# Binding a bacterial 3-dehydroquinate dehydratase: a walk through one minibinder's mutations

The target is 3-dehydroquinate dehydratase from bacteria, an enzyme of the shikimate pathway, which builds precursors of the aromatic amino acids. The binder is a minibinder of 88 residues. Structures and binding effects alike come from computation; none was measured in an experiment.

Target sequence: MGKILLINGANLNRIGKRDPSLYGGKGLDYIVEKVKEYAAGYGIEVDAFQSNHEGEIVDKIQEAEDVYDGIIINPGPFTQYSHAIRVTLGTAGIPTVEVHLVNILKTGEPTVPGKSCTGVVCGFGVNCYLLGVDAIRHEMNQ

The site on the target mixes several surfaces. Its greasy part is formed by F124, L130 and L131, with V97, V120 and V121 on nearby strands. Around these lie polar and charged residues: Y38, N103, K106, N127, D134, R137 and H138.

Starting binder sequence: GLADQDDLTPEERIEVIALLQGIGRDPEYLEGTQEERLEKSIAAYEQALRILESSKSNSEFNRELIAQLREQIADDREVLEEVRAENQ

In the starting model, helices 1 and 3 of the binder do most of the work. On helix 1, I17 and L20 pack against the greasy patch, while R13 pairs with the target's D134. On helix 3, F61, L65 and L69 add hydrophobic contacts, and E64, Q68, Q72, D75 and D76 reach polar partners. Helix 2 contributes less.

Each design below was compared with the parent, the best design so far. A mutation was carried forward only if it was predicted to improve on that parent.

## R25Q with L65N

Note on R25Q with L65N: predicted binding went down sharply. In the parent, R25 on helix 1 packed on the target's T118 and formed a salt bridge with E139, while L65 on helix 3 packed on F124 and L131. The new pose was too uncertain to read. Losing a positive charge and a greasy side chain together probably hurt, but the two effects cannot be separated.

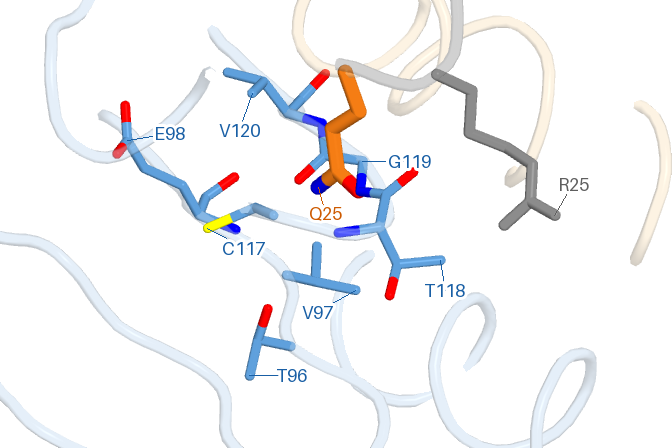
Close-up of R25Q laid onto the parent's pose, near the target's T118 and G119, with the old side chain gray, the new one orange and target residues blue. Only one of the repeated predictions is pictured each time, with dashes for its possible hydrogen bonds; some don't hold up in repeat predictions, and the text doesn't count them.

## D76S

Status of D76S: predicted affinity diminished greatly versus the parent. D76, on helix 3, had hydrogen-bonded to the target's N103. Serine is still polar but is smaller and carries no charge, which may be why it was a poor substitute. The model gave no trustworthy placement for S76, so its own contacts remain unknown.

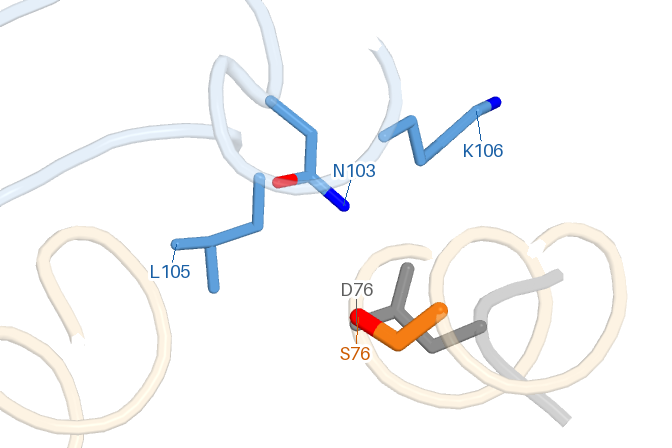
Close-up of D76S laid onto the parent's pose, with the target's N103, L105 and K106.

## R13H

Shown here is the binder carrying R13H, which was predicted to underperform the parent by a wide margin. On helix 1, R13 had hydrogen-bonded to the target's Y38 and formed a salt bridge with D134, despite sitting near the like-charged R137. Histidine is smaller and usually carries little positive charge, so a weaker pairing with D134 is a likely cause. The modelled pose was not reliable enough to confirm it.

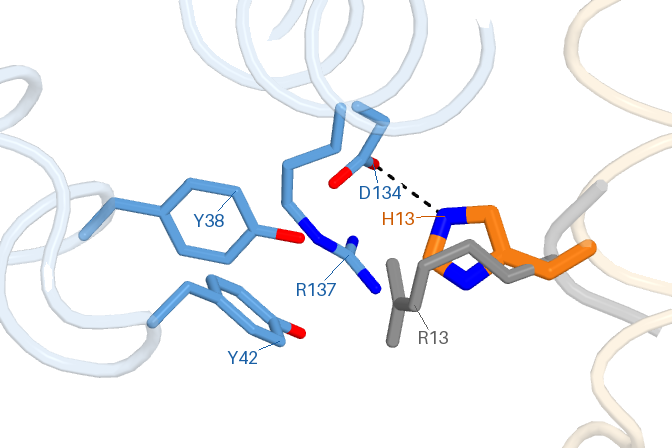
Close-up of R13H with the target's Y38, Y42, D134 and R137.

## K40V

Note on K40V: predicted binding went down by a large amount. K40 sits on helix 2 and had no steady contact with the target, so the interface offers no explanation. Valine replaces a charged side chain with a greasy one, but how that did harm is unclear, and the prediction did not settle on a dependable pose.

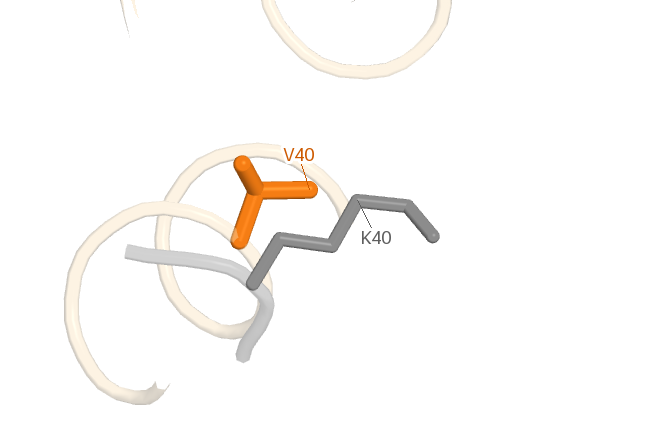
Close-up of K40V laid onto the parent's pose, with no target residue near enough to be drawn.

## Q21M with R25A

Status of Q21M with R25A: predicted affinity was plainly diminished versus the parent. Both positions are on helix 1. Q21 had packed on the target's G119 and paired backbone to backbone with V120; R25 had packed on T118 and bridged to E139. Alanine cannot supply arginine's charge or reach, a plausible part of the loss. Q21M may also have contributed, and the pose was too doubtful to tell.

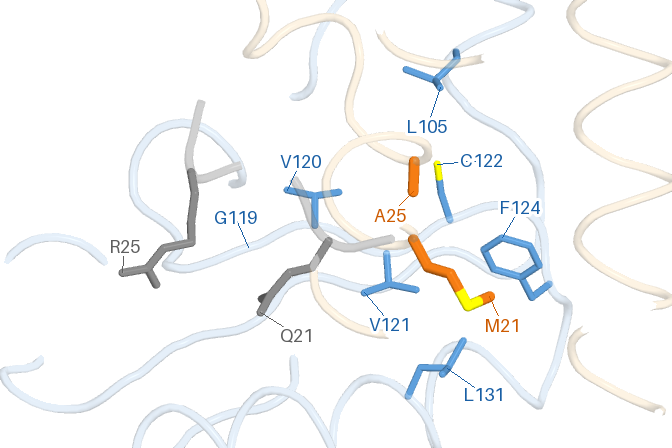
Close-up of Q21M and R25A laid onto the parent's pose, near the target's G119, V120 and L131.

## E64Y with D76F

Shown here is the binder carrying E64Y and D76F, which was predicted to fall far short of the parent. Both parent residues lie on helix 3, where E64 hydrogen-bonded to the target's N127 and D76 to N103. The mutations removed two acidic groups and added two bulky rings, a likely poor exchange beside polar asparagines. With an unreliable pose and two changes at once, neither can be blamed alone.

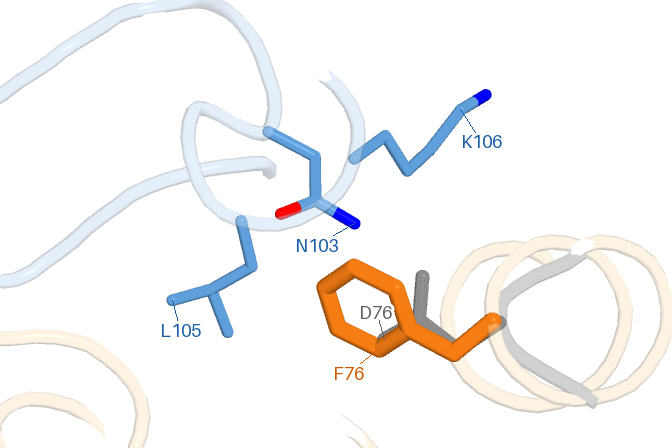
Close-up of D76F laid onto the parent's pose, with the target's N103, L105 and K106.

## L2P with A18L

Note on L2P with A18L: predicted binding went up plainly, and this design became the new parent. L2, in the loop before helix 1, and A18, on helix 1, had no steady target contacts. Afterward, P2 packed on the target's G41 and Y42, while L18 only grazed H138. The added contact at P2 may have helped, but the mutations were not tested separately.

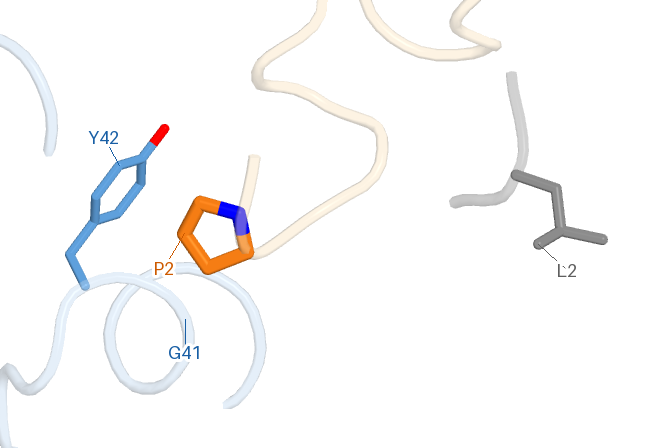
Close-up of L2P, with the old binder laid onto the new pose, beside the target's G41 and Y42.

## Q68H

Status of Q68H: predicted affinity diminished greatly versus the parent. On helix 3, Q68 had packed on the target's F124 while hydrogen-bonding to that residue's backbone and to N127. H68 kept the packing but lost both hydrogen bonds. Contacts from I17 to L131 and from Q34 to G108 also disappeared. The lost polar contacts probably mattered more than the ring that was gained.

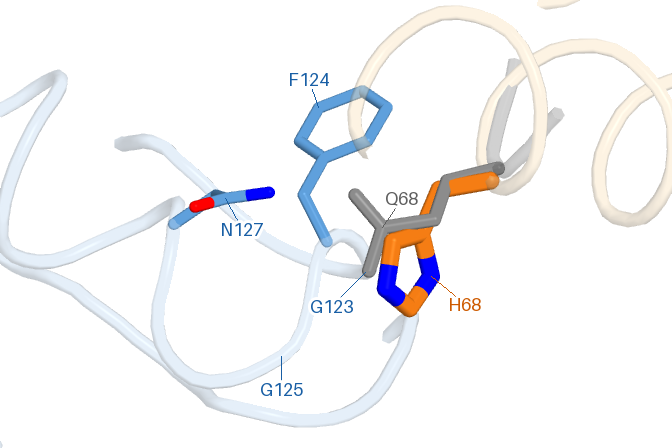
Close-up of Q68H with the target's G123, F124, G125 and N127.

## L65K

Shown here is the binder carrying L65K, which was predicted to perform far worse than the parent. L65 on helix 3 had packed on the target's F124 and L131. In the new model the whole binder sat differently, and K65 hydrogen-bonded to the backbone of T107 instead. A charged side chain is a poor fit for a greasy patch, which may be why the original pose was not kept.

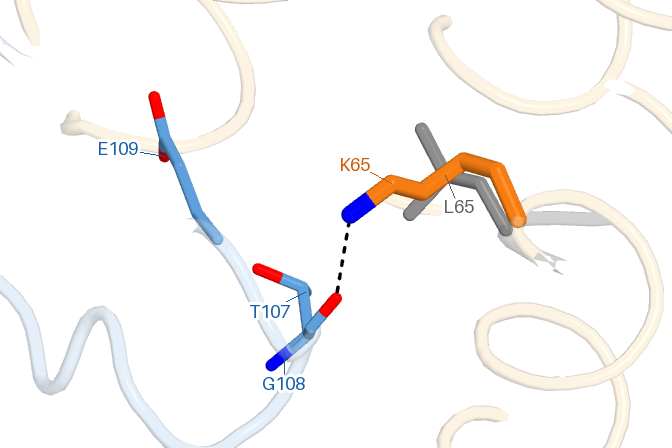
Close-up of L65K, with the old binder laid onto the new pose, near the target's T107, G108 and E109.

## I14L

Note on I14L: predicted binding went down plainly. I14 on helix 1 had only brushed the target's H138, whereas L14 packed on it more fully. The listed contacts therefore do not explain the decline. The two side chains are equally greasy and differ only in shape, so a subtle problem of fit is possible but unproven.

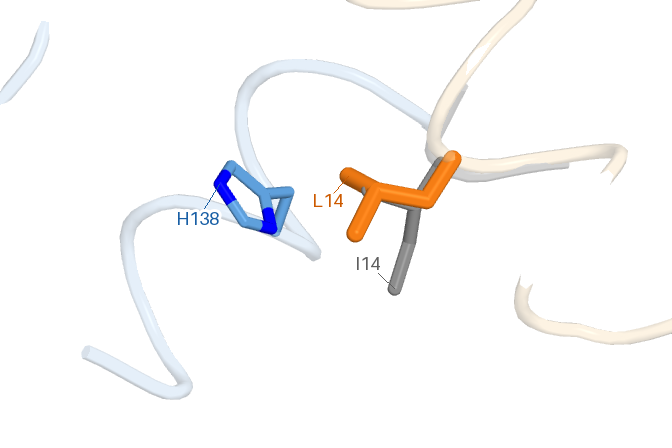
Close-up of I14L with the target's H138.

## I17W with L20I

Status of I17W with L20I: predicted affinity diminished greatly versus the parent. On helix 1, I17 had packed on the target's L131, D134 and A135, and L20 on F124 and L131. Both replacements are hydrophobic, so greasiness alone was not enough. Tryptophan's bulk may have been hard to fit, but L20I changed too, and no dependable pose emerged.

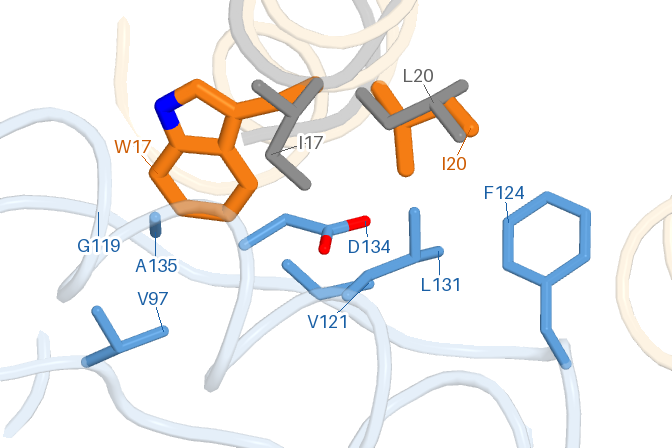
Close-up of I17W and L20I with target residues including F124, L131, D134 and A135.

## Q5I with D76E

Shown here is the binder carrying Q5I and D76E, which was predicted to match the parent in binding the target. It was not carried forward. Position 5, in the loop before helix 1, had no steady contact before or after. On helix 3, E76 kept the hydrogen bond to the target's N103. Preserving the acid probably helped the pair hold level.

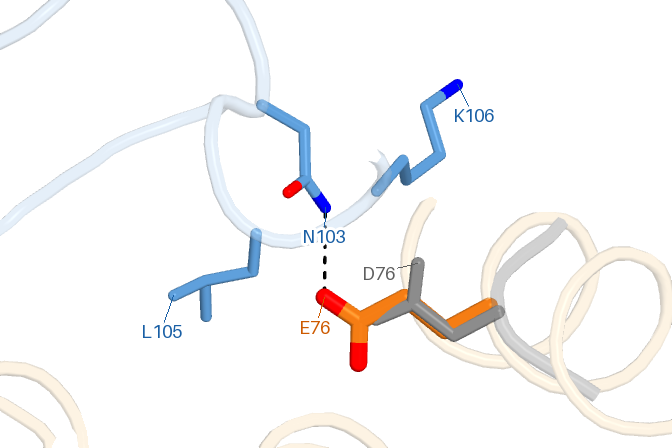
Close-up of D76E with the target's N103, L105 and K106.

## Q68F

Note on Q68F: predicted binding went down sharply. Q68 on helix 3 had combined packing on the target's F124 with hydrogen bonds to the F124 backbone and to N127. Phenylalanine's side chain can pack but cannot hydrogen-bond in that way, a likely reason for the drop. The pose of F68 could not be trusted in detail.

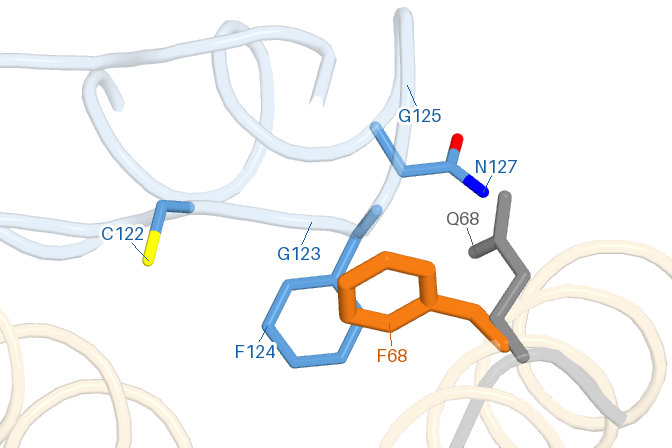
Close-up of Q68F laid onto the parent's pose, near the target's F124 and N127.

## E64V with L65K

Status of E64V with L65K: predicted affinity diminished greatly versus the parent. These neighbors on helix 3 had split the work, with E64 hydrogen-bonding to the target's N127 and L65 packing on F124 and L131. The mutations put a greasy side chain at the polar position and a charged one at the greasy position. That mismatch probably explains the fall, though the model gave no clear pose.

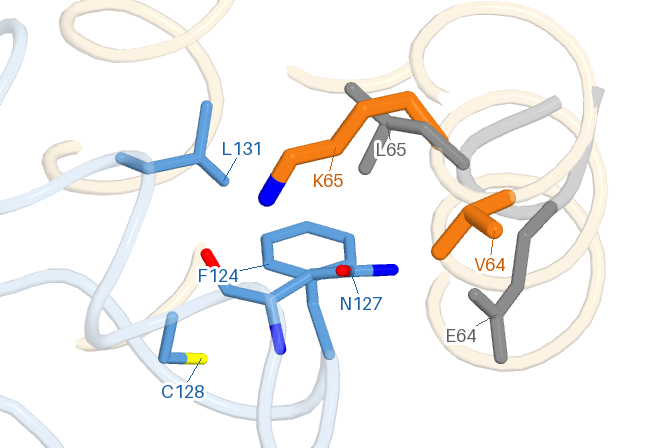
Close-up of E64V and L65K laid onto the parent's pose, with the target's F124, N127, C128 and L131.

## E64Q with Q72W

Shown here is the binder carrying E64Q and Q72W, which was predicted to underperform the parent by a wide margin. On helix 3, E64 had hydrogen-bonded to the target's N127. Q72 had packed on N103, G123 and F124, with hydrogen bonds to N103 and the G123 backbone. Tryptophan may have been too large for this spot, but the pose was unresolved and E64Q could share the blame.

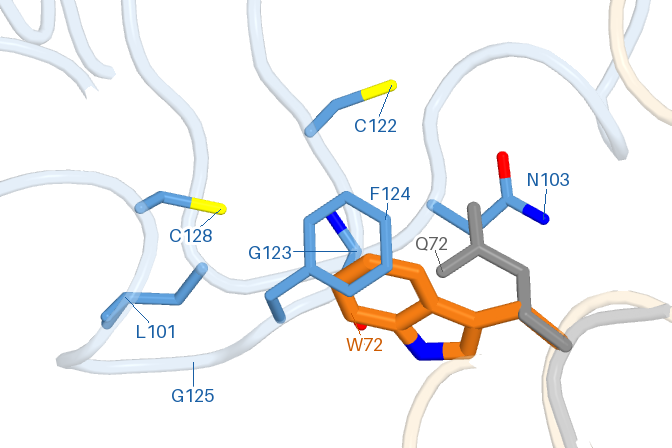
Close-up of Q72W laid onto the parent's pose, near the target's N103, G123 and F124.

## Q72H

Note on Q72H: predicted binding went up by a large amount, and this design became the new parent. On helix 3, H72 kept Q72's packing on the target's N103, G123 and F124 and its hydrogen bond to the G123 backbone, losing only the one to N103. Histidine's aromatic ring may suit F124 while remaining polar. Elsewhere, R25 exchanged its salt bridge with E139 for hydrogen bonds to the backbones of G114 and K115.

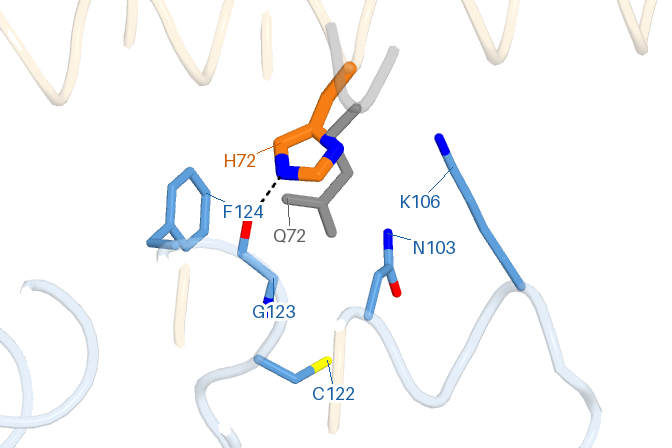
Close-up of Q72H with the target's N103, K106, C122, G123 and F124.

## E64L

Status of E64L: predicted affinity diminished greatly versus the parent. E64 on helix 3 had hydrogen-bonded to the target's N127, which L64 merely grazed. Leucine's side chain cannot form hydrogen bonds, so the lost polar contact is the likely cause. R25 also lost its hydrogen bond to the K115 backbone, and H72 its packing on G123.

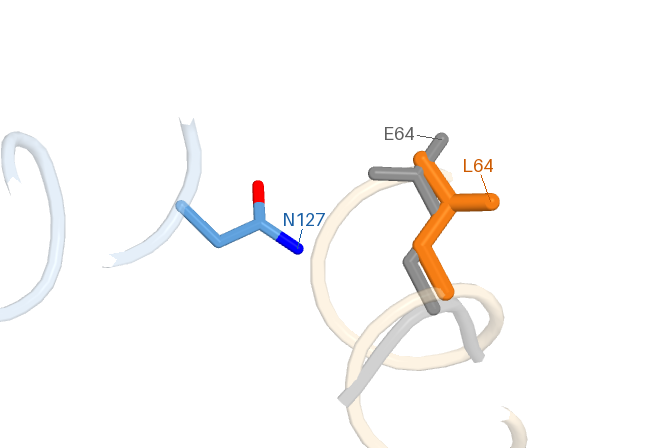
Close-up of E64L with the target's N127.

## Q21M with G24Q

Shown here is the binder carrying Q21M and G24Q, which was predicted to bind plainly worse than the parent. Both positions are on helix 1. M21 packed on the target's G119, V121 and A135, but the backbone pairing with V120 was gone. Q24 packed on V120, which G24 had only touched. R25 meanwhile lost its hydrogen bond to the G114 backbone. Extra packing evidently did not make up for the disruption, whichever mutation caused it.

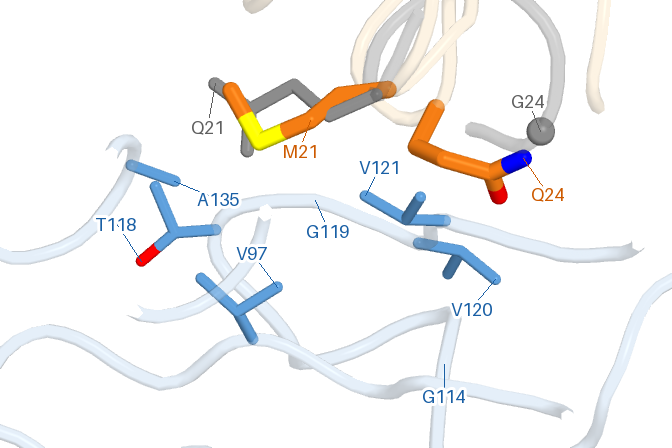
Close-up of Q21M and G24Q near the target's G114, G119, V120 and A135.

## G24Q with D76S

Note on G24Q with D76S: predicted binding went down sharply. On helix 1, Q24 packed on the target's L105 and V120, more than G24 had. On helix 3, D76 had lightly touched K106, and S76 lightly touched N103 instead. I17 also lost its packing on L131. Removing the acid near a lysine may have hurt, but G24Q could have contributed as well.

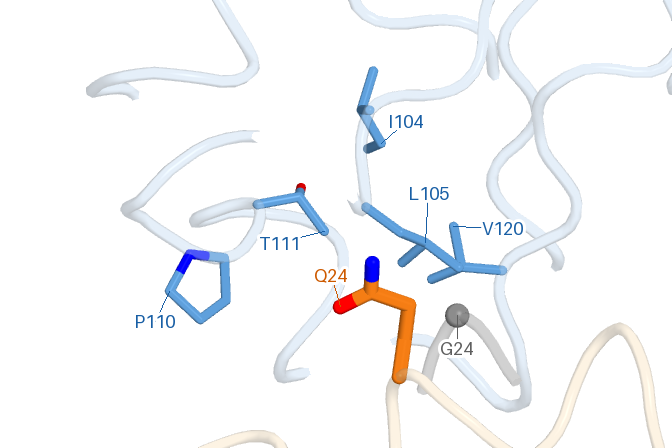
Close-up of G24Q near the target's L105, P110, T111 and V120.

## The best design

The overall best was the parent carrying L2P, A18L and Q72H, predicted to bind far better than the starting design.

Final binder sequence: GPADQDDLTPEERIEVILLLQGIGRDPEYLEGTQEERLEKSIAAYEQALRILESSKSNSEFNRELIAQLREHIADDREVLEEVRAENQ

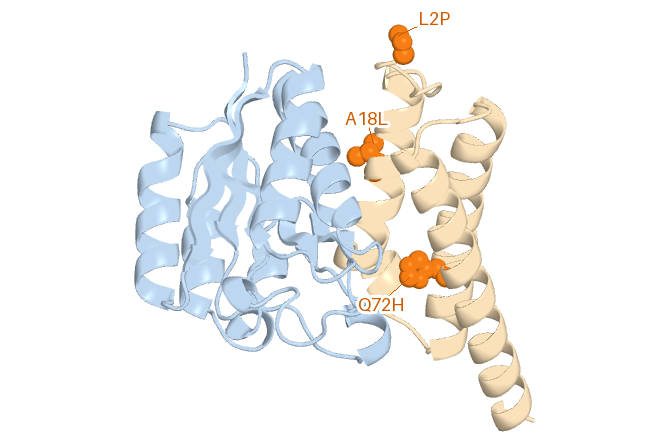
The whole final complex, target pale blue and binder pale orange, with the side chains that differ from the start as orange spheres.

## What this target wants from a binder

The predictions favor a greasy core edged by precisely placed polar groups. Facing the target's F124 and L131, binder positions 17, 20 and 65 should stay hydrophobic. Lysine at 65 failed alone, and the paired change at 17 and 20 suggests that shape matters too. I14 is also best kept. F61 and L69 pack in the same region but were never varied.

Polar positions need particular side chains. E64 is favored opposite N127: leucine failed alone, and every other replacement failed in combination. Q68 should keep both its packing and its hydrogen bonds, since neither histidine nor phenylalanine sufficed. At 72, histidine is the predicted favorite, while tryptophan was tried only alongside another change. Position 76 favors an acid, because serine failed alone and glutamate appeared in a pair that held level.

On helix 1, R13 suits the target's D134, and R25 appears worth keeping, though it was changed only in pairs. Q21 and G24 are also safer unchanged, with the same doubt. K40 should stay for now, for reasons the contacts do not reveal. Above all, avoid charge in the greasy patch, greasy side chains opposite N127, and the assumption that more packing always means better predicted binding.